The target is a UBN2 domain-containing protein from Pentapetalae, possibly a single domain of it: MNLETENQIRDYIKKEYEGNERTKNMQALNLIRQFDIMKMKESETIKDYSDKLLSIVNKVIRLLGKIFDDSQIVQKILVTLPENYESKISSLEESTDLSSISLAELVSALQAVSKED

The starting binder is an antibody Fv: VH: EVQLQQSGAELVKPGASVKLSCKASGYTFTDLWFYWVKQRPGQGPEWIGEILPEIGYTKFNEKFKSKATLTVDKSSSTAYIQLSSLTSEDSAVYYCSSEPIISDESTEEDYWGQGTTLTVSS VL: DVVMTQTPKFLLVSAGDRVTITCKASQSVLKILAWYQQKPGQSPKLLIYYASNRYTGVPDRFTGSGYGTDFTFTISAVQAEDLAVYFCQQDFGESLTFGGGTKLEIK

A model of the two together, with the target as the first chain:
């Protein structure tokens, strides 16, 4: 089998699988794009914001399979919090390793840090 | 509001095939994610599989992979399940359920058809 | 597949009683767990999604809690119209599985 014939076979397999995978991947990319542009509004609760992010991620997982851990949601929350959470995050960093915090722990901590600080 | 209208009750003989329908209205059909669920009397529901109408993507519970086929007809906004090689074990109520693929709201949207009773008897 | 173990299977209670139903997942489903009510002859109706969020129009006597593998559904004061089968459902990741159900009867 020469190089041209191997390339032709490879291209056919890619196009056949990409036909199904490509439309599935495009739908997943649309969801990932929505995830990427989201920011937490000042009027929003942490719970509502984390639920919106989780909904998008779960649909991506259903389309693509097992490409998930909640660390991506945790990082997204941490970089998109409104300015009024800065003191809460500083306090949390002193008591907790944010690089290994779970989504449940983060949401609980941010809800618990209310007007008392 | 999404409405899911399922086809009427079916009485079929063992070994036959049957095709059940679920017509959606009140939403763009290709923007919905569809699920099929089997429920036998006195038992909890079982997920059969799911379909995305626009791309024809399907995924099945392995238990039903050789039993069920999922299709859609975009022009009639209708999802279908075909059940093959019917036995008395297939006698159940079959539900379709759907949700939007993309939502920018935290509130959940959850829609169910009324169910279709399938009876397999000689 | 994620196995959902729901207990109890049956409850007979009086109006006004507090009801607690539990579901245990064989592996973590994070908070992606729903609770459904199914009245006789009807399709399932969503009560709670994401473990603790009440669906639109659901009375506040229905509550849910939990994360990971252990989930609880509570009716704080049961009413006569709450006669139904209740079941949990997870749809995290690659599968969608239901609990076996809890039949609730009111004296």
């Amino acid at each position: 089998m020469n190089l041209e014939t191997e390339n032709q076979i490879r291209d056919y397999i890619k196009k056949e699988y990409e036909g199904n995978e490509r439309t599935k991947n495009m739908q997943a990319l649309n969801l990932i794009r929505q995830f990427d542009i989201m920011k937490m509004k000042e009027s929003e609760t942490i719970k509502d914001y984390s639920d919106k992010l989780l909904s998008i991620v779960n649909k991506v997982i259903r389309l693509l399979g097992k490409i998930f851990d909640d660390s991506q949601i945790v990082q997204k929350i941490l970089v998109t919090l409104p300015e009024n959470y800065e003191s809460k995050i500083s306090s949390l960093e002193e008591s907790t390793d944010l690089s290994s915090i779970s989504l449940a722990e983060l949401v609980s901590a941010l809800q618990a840090v209310s007007k008392e600080d | 509001e999404v409405q899911l209208q399922q086809s009427g009750a079916e009485l079929v003989k063992p070994g036959a095939s049957v095709k059940l329908s679920c017509k959606a209205s009140g939403y763009t059909f290709t923007d919905l994610w569809f699920y099929w669920v089997k429920q036998r009397p006195g038992q909890g529901p079982e997920w059969i599989g799911e379909i995305l109408p626009e791309i024809g993507y399907t995924k099945f519970n392995e238990k039903f992979k050789s039993k069920a086929t999922l299709t859609v007809d975009k022009s009639s906004s209708t999802a279908y399940i075909q059940l093959s090689s019917l036995t008395s074990e297939d006698s159940a109520v079959y539900y379709c359920s759907s949700e939007p693929i993309i939502s920018d709201e935290s509130t959940e949207e959850d829609y169910w058809g009324q169910g279709t009773t399938l009876t397999v008897s000689s | 597949d994620v196995v959902m173990t729901q207990t109890p299977k049956f409850l007979l209670v009086s109006a006004g009683d507090r009801v607690t139903i539990t579901c245990k997942a064989s592996q973590s489903v994070l908070k992606i767990l729903a609770w459904y009510q199914q009245k006789p002859g009807q399709s399932p109706k969503l009560l709670i999604y994401y473990a603790s969020n009440r669906y639109t129009g659901v009375p506040d006597r229905f509550t849910g809690s939990g994360y990971g593998t252990d989930f609880t559904f509570t009716i704080s004061a049961v009413q006569a119209e709450d006669l139904a089968v209740y079941f949990c459902q997870q749809d995290f990741g690659e599968s969608l599985t239901f609990g076996g159900g809890t039949k609730l009867e009111i004296k």

The site is a mostly helical surface running from Thr23 and Lys24, past Lys47 and Asp51, to Asn58, Arg62 and the loop around Gly65. Binder residues are marked HC (heavy chain) or LC (light chain) and numbered sequentially along each chain; unmarked residues are the target's. Every structure and binding outcome here is a prediction, with no measurement behind it. Each candidate is compared with the parent sequence, the best design so far, which stays unless replaced.

What happens with HC p.Ser103Leu + LC p.Asn53Asp + LC p.Gly93Lys? HC Ser103 has no steady contact, LC Asn53 hydrogen-bonds to Lys47 and Asp51, and the LC Gly93 backbone bonds to Asn58 and Arg62. Predicted affinity is lower. LC Lys93 keeps its bonds, while LC Asp53 pairs with Lys47 but sits near Asp48 and Asp51, where repulsion may outweigh the gain.

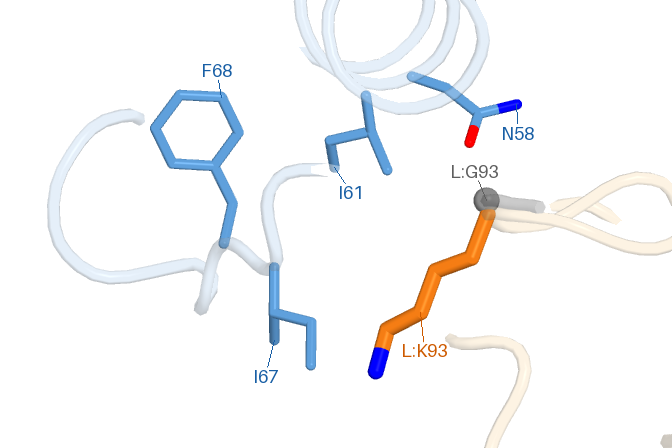
LC p.Gly93Lys beside Asn58 and Ile61, with the old side chain gray, the new one orange and target residues blue. Throughout, dashed lines are the polar contacts of just the one model drawn; the discussion ignores those that don't recur across predictions.

What about HC p.Leu52Phe + HC p.Ile101Leu + LC p.Asn53Glu? HC Leu52 grazes Leu63, the HC Ile101 backbone bonds to Lys59, and LC Asn53 bridges Lys47 and Asp51. The candidate ranks worse. HC Phe52 reaches Gln27 and HC Leu101 rests on Lys59, but backbone bonds to Lys59 disappear. LC Glu53 again puts an acid near Asp51, a plausible cost.

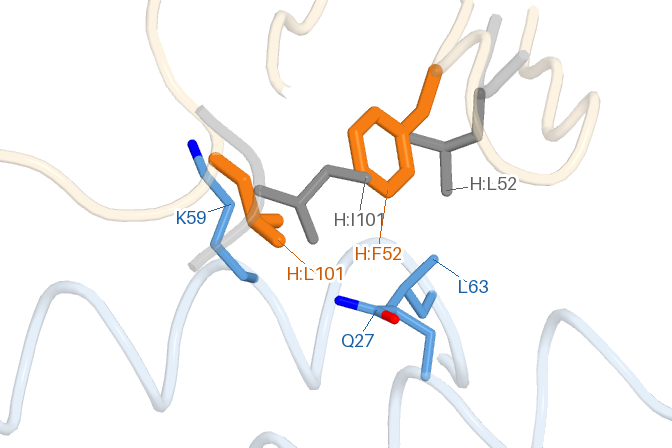
HC p.Ile101Leu + HC p.Leu52Phe with Gln27, Lys59 and Leu63.

How does HC p.Ile55Lys + HC p.Asp104Leu + LC p.Gly93Leu fare? HC Ile55 lies against Thr23 and Lys24, HC Asp104 brushes Lys52, and LC Gly93 bonds to Asn58 and Arg62. This is predicted to impair binding severely. No reliable pose emerges, so a charge clash between HC Lys55 and Lys24 is only a guess.

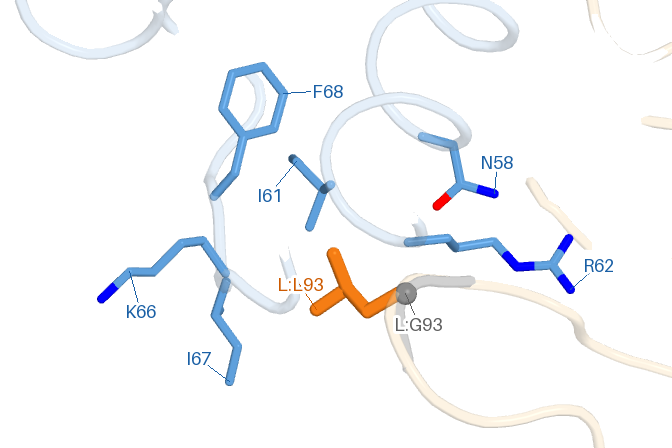
LC p.Gly93Leu with Asn58, Ile61, Arg62 and Ile67.

And HC p.Tyr57Phe + LC p.Phe92Tyr + LC p.Glu94Leu? HC Tyr57 touches Lys24 and bonds to the Arg62 backbone. In CDR-L3, LC Phe92 skims Asn58 and Ile61, and LC Glu94 meets Gly65. The edits are predicted to improve binding, giving a new parent sequence. HC Phe57 trades its bond for contact with Leu63, LC Tyr92 packs against Ile61 and bonds to the Phe68 backbone, and LC Leu94 adds Ile67. Better hydrophobic coverage probably offsets the backbone bonds to Arg62 that LC Gly93 and LC Ser95 lose.

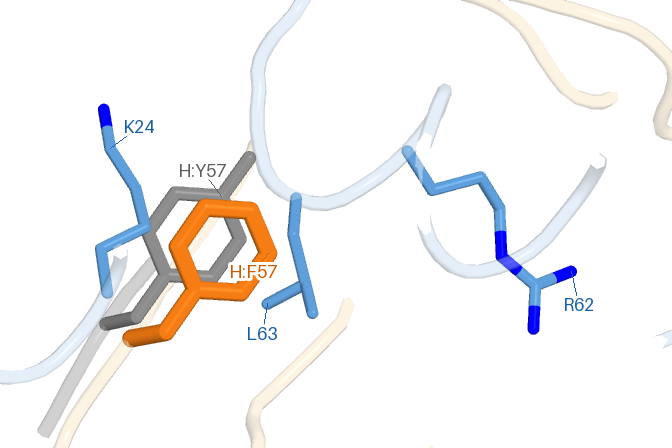
HC p.Tyr57Phe with Lys24, Arg62 and Leu63.

What of HC p.Ile101Asp + HC p.Ile102Tyr + HC p.Glu105Ser, all in CDR-H3? HC Ile101 bonds to Lys59, HC Ile102 touches Leu31 and Gln34, and HC Glu105 has no steady partner. Predicted affinity is higher, and these edits also join the parent sequence. None of the new residues holds a steady contact, so the contacts leave the gain unexplained.

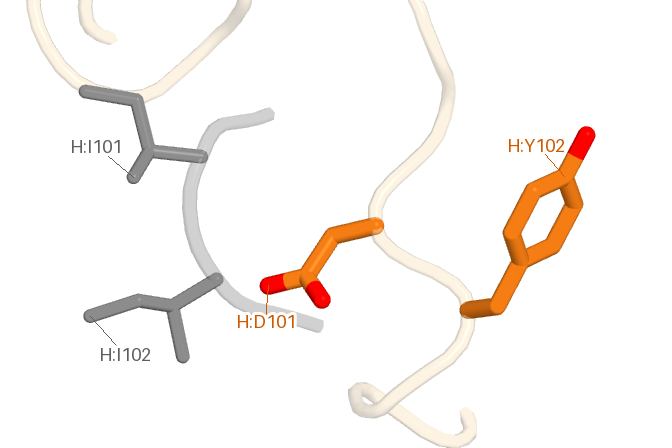
HC p.Ile102Tyr + HC p.Ile101Asp, with the old binder laid onto the new pose and no target residue near enough to draw.

Where does LC p.Leu30Ser + LC p.Lys31Val + LC p.Tyr50Leu lead? LC Leu30 touches Asp70, LC Lys31 forms a salt bridge with Asp51 and lies on Leu54, and LC Tyr50 covers Asp51. The candidate is expected to be a much weaker binder. LC Ser30 bonds to Asp70 and LC Leu50 still meets Asp51, but LC Val31 hardly reaches Leu54. The missing salt bridge is a likely cost.

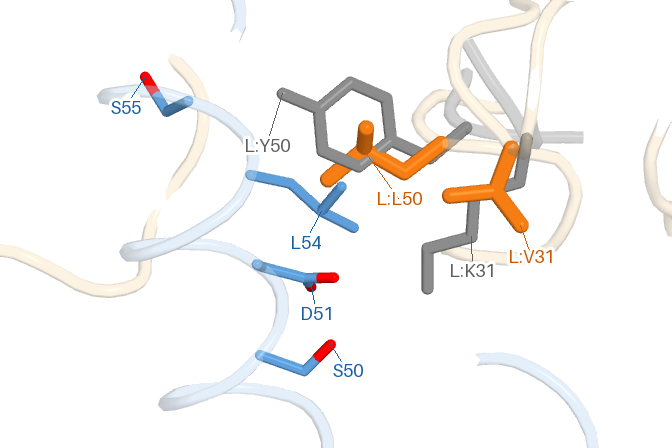
LC p.Tyr50Leu + LC p.Lys31Val with Asp51, Leu54 and Ser55.

What follows from HC p.Lys59Arg + LC p.Tyr50Asn + LC p.Asn53Trp? HC Lys59 bonds to the Arg62 backbone, LC Tyr50 covers Asp51, and LC Asn53 bonds to Lys47 and Asp51. It ranks far worse. HC Arg59 brings like charge against Arg62, and LC Trp53 swaps hydrogen bonds for packing on Lys47 and Gln111. A bond from LC Asn50 to Asp51 apparently cannot compensate.

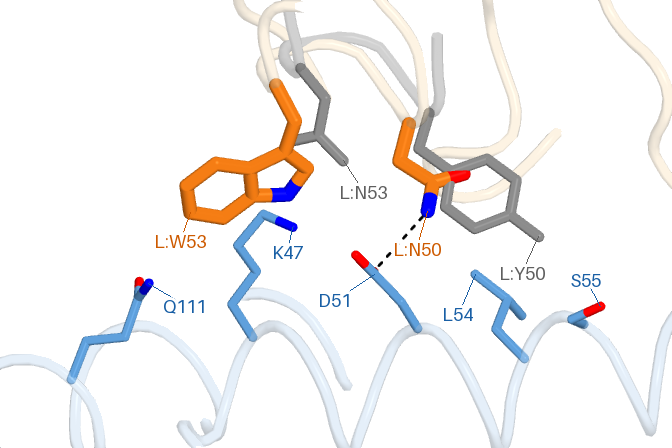
LC p.Asn53Trp + LC p.Tyr50Asn with Lys47, Asp51 and Gln111.

How about LC p.Lys31Asn + LC p.Tyr92Phe + LC p.Leu94Glu? LC Lys31 pairs with Asp51, LC Tyr92 holds Ile61, Ile67 and the Phe68 backbone, and LC Leu94 spans Gly65 to Ile67. These edits are predicted to weaken binding. LC Asn31 offers Asp51 only a neutral hydrogen bond, LC Phe92 keeps just Ile61, and LC Glu94 just Gly65. Any of these losses could contribute.

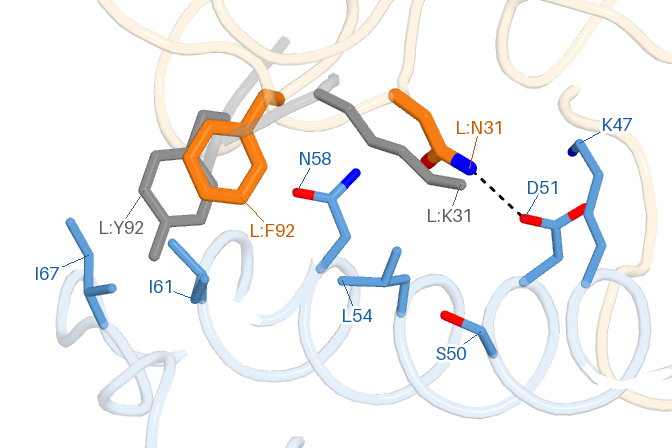
LC p.Tyr92Phe + LC p.Lys31Asn with Asp51, Leu54, Ile61 and Ile67.

What does LC p.Leu30Phe + LC p.Ile32Thr + LC p.Tyr92Ser do? LC Leu30 touches Asp70, LC Ile32 covers Leu54 and Asn58, and LC Tyr92 reaches from Ile61 to Phe68. Predicted affinity is much lower. LC Phe30 spreads over Phe68 to Asp70, but LC Thr32 loses Asn58, and LC Ser92 seems too short to replace the ring.

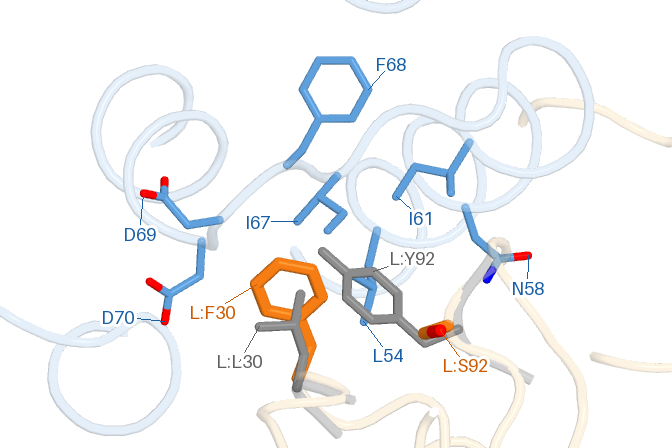
LC p.Tyr92Ser + LC p.Leu30Phe with Ile61, Ile67, Phe68 and Asp70.

And HC p.Leu52Pro + HC p.Ile55Val + LC p.Gly93Trp? HC Leu52 grazes Leu63, HC Ile55 covers Thr23, Lys24 and Gln27, and LC Gly93 bonds to Asn58. The ranking is far worse. HC Pro52 meets Leu63 and HC Val55 keeps its partners, while LC Trp93 shifts to Arg62 and Ile67. Salt bridges from HC Glu99 and LC Asp91 to Arg62 vanish, suggesting that the added bulk disturbs this region.

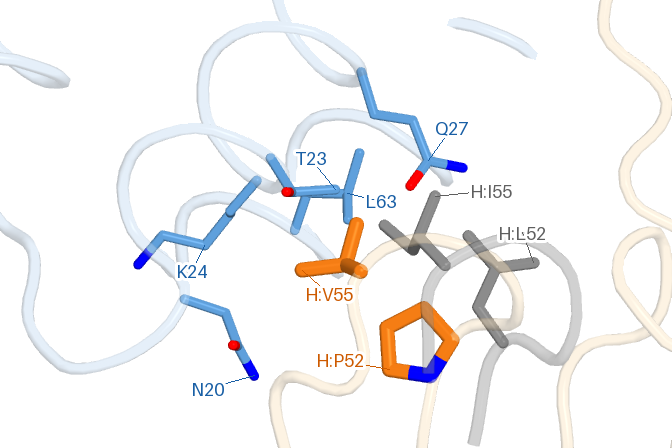
HC p.Ile55Val + HC p.Leu52Pro with Thr23, Lys24, Gln27 and Leu63.

What comes of LC p.Asn53Thr + LC p.Asp91Pro + LC p.Gly93Asn? LC Asn53 bridges Lys47 and Asp51, LC Asp91 pairs with Arg62, and the backbones of LC Asp91 and LC Gly93 bond to Asn58. A much weaker binder is expected. LC Thr53 loses Asp51, LC Pro91 makes backbone bonds but no salt bridge, and LC Asn93 loses Asn58. The thinner polar network is probably responsible.

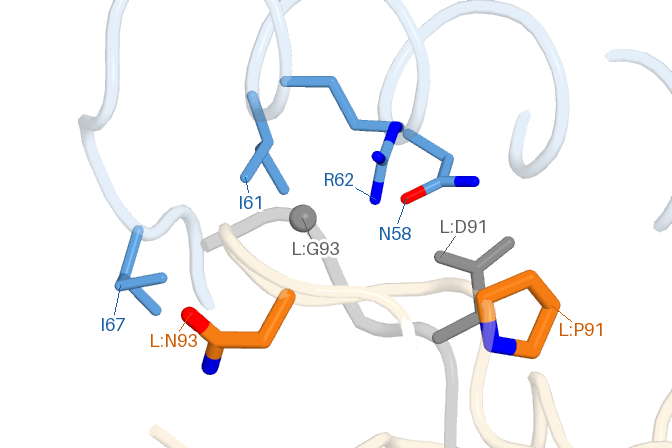
LC p.Asp91Pro + LC p.Gly93Asn with Asn58, Ile61, Arg62 and Ile67.

How does HC p.Ser106Pro + LC p.Tyr92Phe + LC p.Leu94Glu compare? HC Ser106 has no steady contact, while LC Tyr92 and LC Leu94 hold Ile61 and the Gly65 to Phe68 loop. It ranks worse. HC Pro106 gains Asp48, but LC Phe92 lacks the hydroxyl to bond to Phe68, and LC Glu94 only skims the loop. With LC Lys31 intact this time, the loop contacts look important.

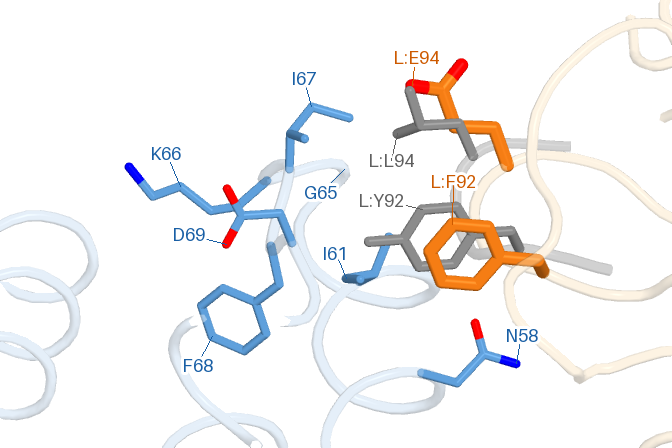
LC p.Tyr92Phe + LC p.Leu94Glu with Ile61, Gly65, Ile67 and Phe68.

What about HC p.Ile55Leu + HC p.Glu99Ala + LC p.Lys31Glu? HC Ile55 covers Thr23, Lys24 and Gln27, HC Glu99 pairs with Arg62, and LC Lys31 pairs with Asp51. The combination is predicted to impair binding greatly. HC Leu55 loses Lys24 and HC Ala99 loses Arg62. LC Glu31 finds Lys47 but faces Asp51, probably turning attraction into repulsion.

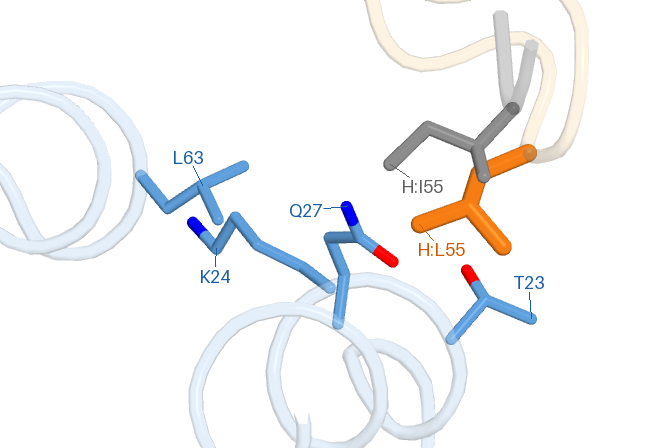
HC p.Ile55Leu with Thr23, Lys24, Gln27 and Leu63.

What happens with HC p.Leu52Val + HC p.Ile55Ala + LC p.Leu94Ser? HC Leu52 grazes Leu63, HC Ile55 covers Thr23, Lys24 and Gln27, and LC Leu94 spans Gly65 to Ile67. Predicted affinity is lower. HC Val52 brushes Gln27, HC Ala55 bonds to Gln27 through its backbone but loses Thr23, and LC Ser94 leaves the loop. Smaller side chains plausibly bury less surface.

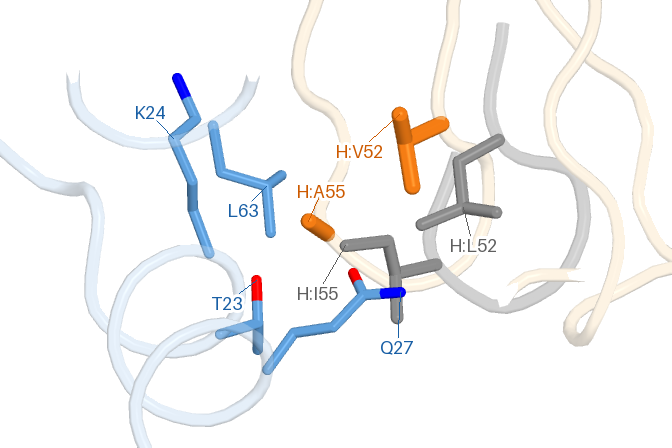
HC p.Ile55Ala + HC p.Leu52Val with Thr23, Lys24, Gln27 and Leu63.

And HC p.Asp101Ile + LC p.Asp91Glu + LC p.Leu94Glu? HC Asp101 has no steady partner, LC Asp91 holds Asn58 and Arg62, and LC Leu94 lies along the loop. This is predicted to weaken binding. HC Ile101 regains its bond to Lys59, but LC Glu94 makes only glancing contact. Neither LC Glu91 nor HC Glu99 forms a salt bridge with Arg62, suggesting that geometry matters alongside charge.

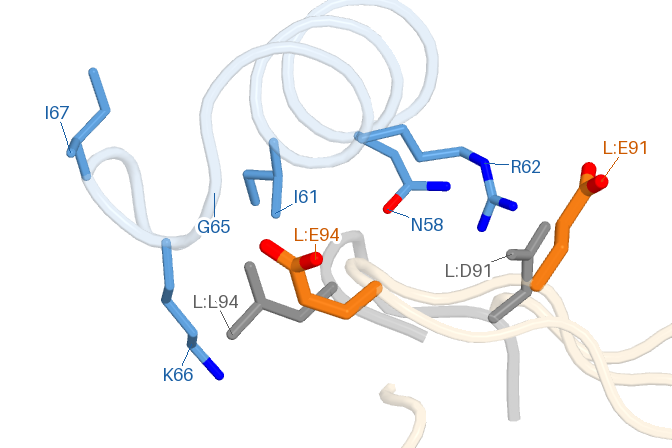
LC p.Leu94Glu + LC p.Asp91Glu with Asn58, Arg62, Gly65 and Ile67.

Where does HC p.Tyr35Arg + HC p.Glu99Ile + LC p.Leu94Ala land? HC Tyr35 brushes Arg62, HC Glu99 pairs with it, and LC Leu94 covers Gly65 to Ile67. It ranks about the same, so the parent sequence stays. HC Arg35 puts like charge near Arg62, HC Ile99 packs against Arg62, and LC Ala94 loses contact. The contacts do not readily explain this tolerance, but neither HC Glu99 nor LC Leu94 appears indispensable.

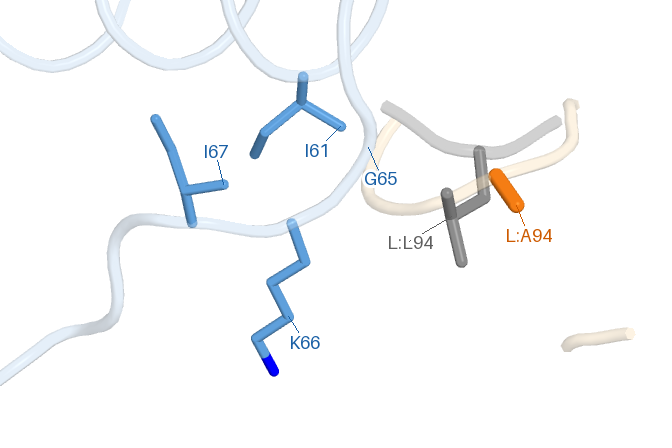
LC p.Leu94Ala with Ile61, Gly65, Lys66 and Ile67.

What of HC p.Lys59Asp + HC p.Ser103Ala + LC p.Tyr92Met? HC Lys59 bonds to the Arg62 backbone, HC Ser103 grazes Ser55, and LC Tyr92 holds Ile61, Ile67 and Phe68. Predicted affinity is far lower. HC Ala103 meets Ile56, but HC Asp59 loses contact and LC Met92 only brushes Asn58 and Phe68. Losing both anchors is the likely reason.

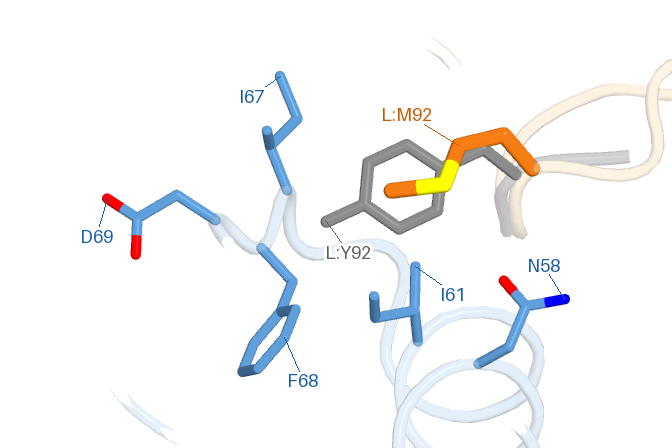
LC p.Tyr92Met with Asn58, Ile61, Ile67 and Phe68.

The best design carries HC p.Tyr57Phe + HC p.Ile101Asp + HC p.Ile102Tyr + HC p.Glu105Ser + LC p.Phe92Tyr + LC p.Glu94Leu. It ranks far better than the start, with a moderately confident predicted interface: VH: EVQLQQSGAELVKPGASVKLSCKASGYTFTDLWFYWVKQRPGQGPEWIGEILPEIGFTKFNEKFKSKATLTVDKSSSTAYIQLSSLTSEDSAVYYCSSEPDYSDSSTEEDYWGQGTTLTVSS VL: DVVMTQTPKFLLVSAGDRVTITCKASQSVLKILAWYQQKPGQSPKLLIYYASNRYTGVPDRFTGSGYGTDFTFTISAVQAEDLAVYFCQQDYGLSLTFGGGTKLEIK

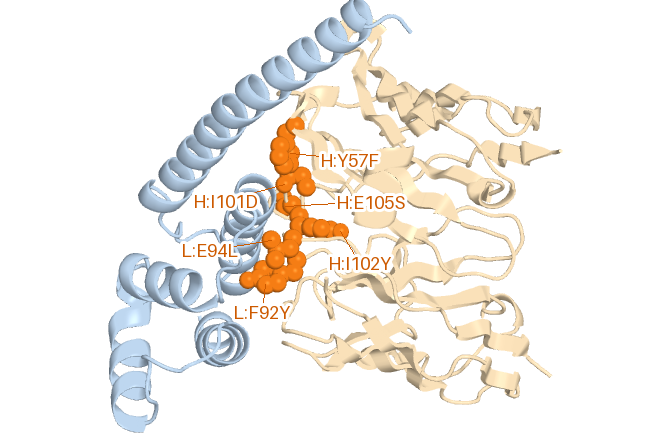
The final complex, with the target pale blue, the binder pale orange and side chains that differ from the start as orange spheres.

So what does this target want? Edits always come in groups, so each preference is an inference. The predictions favor hydrophobic cover from HC Ile55 and HC Phe57 over Thr23, Lys24 and Leu63, and from LC Ile32 over Leu54. Around Ile61 and the loop they favor LC Tyr92, with both ring and hydroxyl, and less strictly LC Leu94. Asp51 suits positive LC Lys31, neutral LC Asn53 and aromatic LC Tyr50. Arg62 suits HC Trp33 packing against it, HC Lys59 at its backbone and LC Asp91 at its charge, with HC Glu99 seemingly more replaceable. The predictions disfavor acids near Asp51, glutamate at LC 94, loss of tyrosine at LC 92 and anything larger than glycine at LC 93.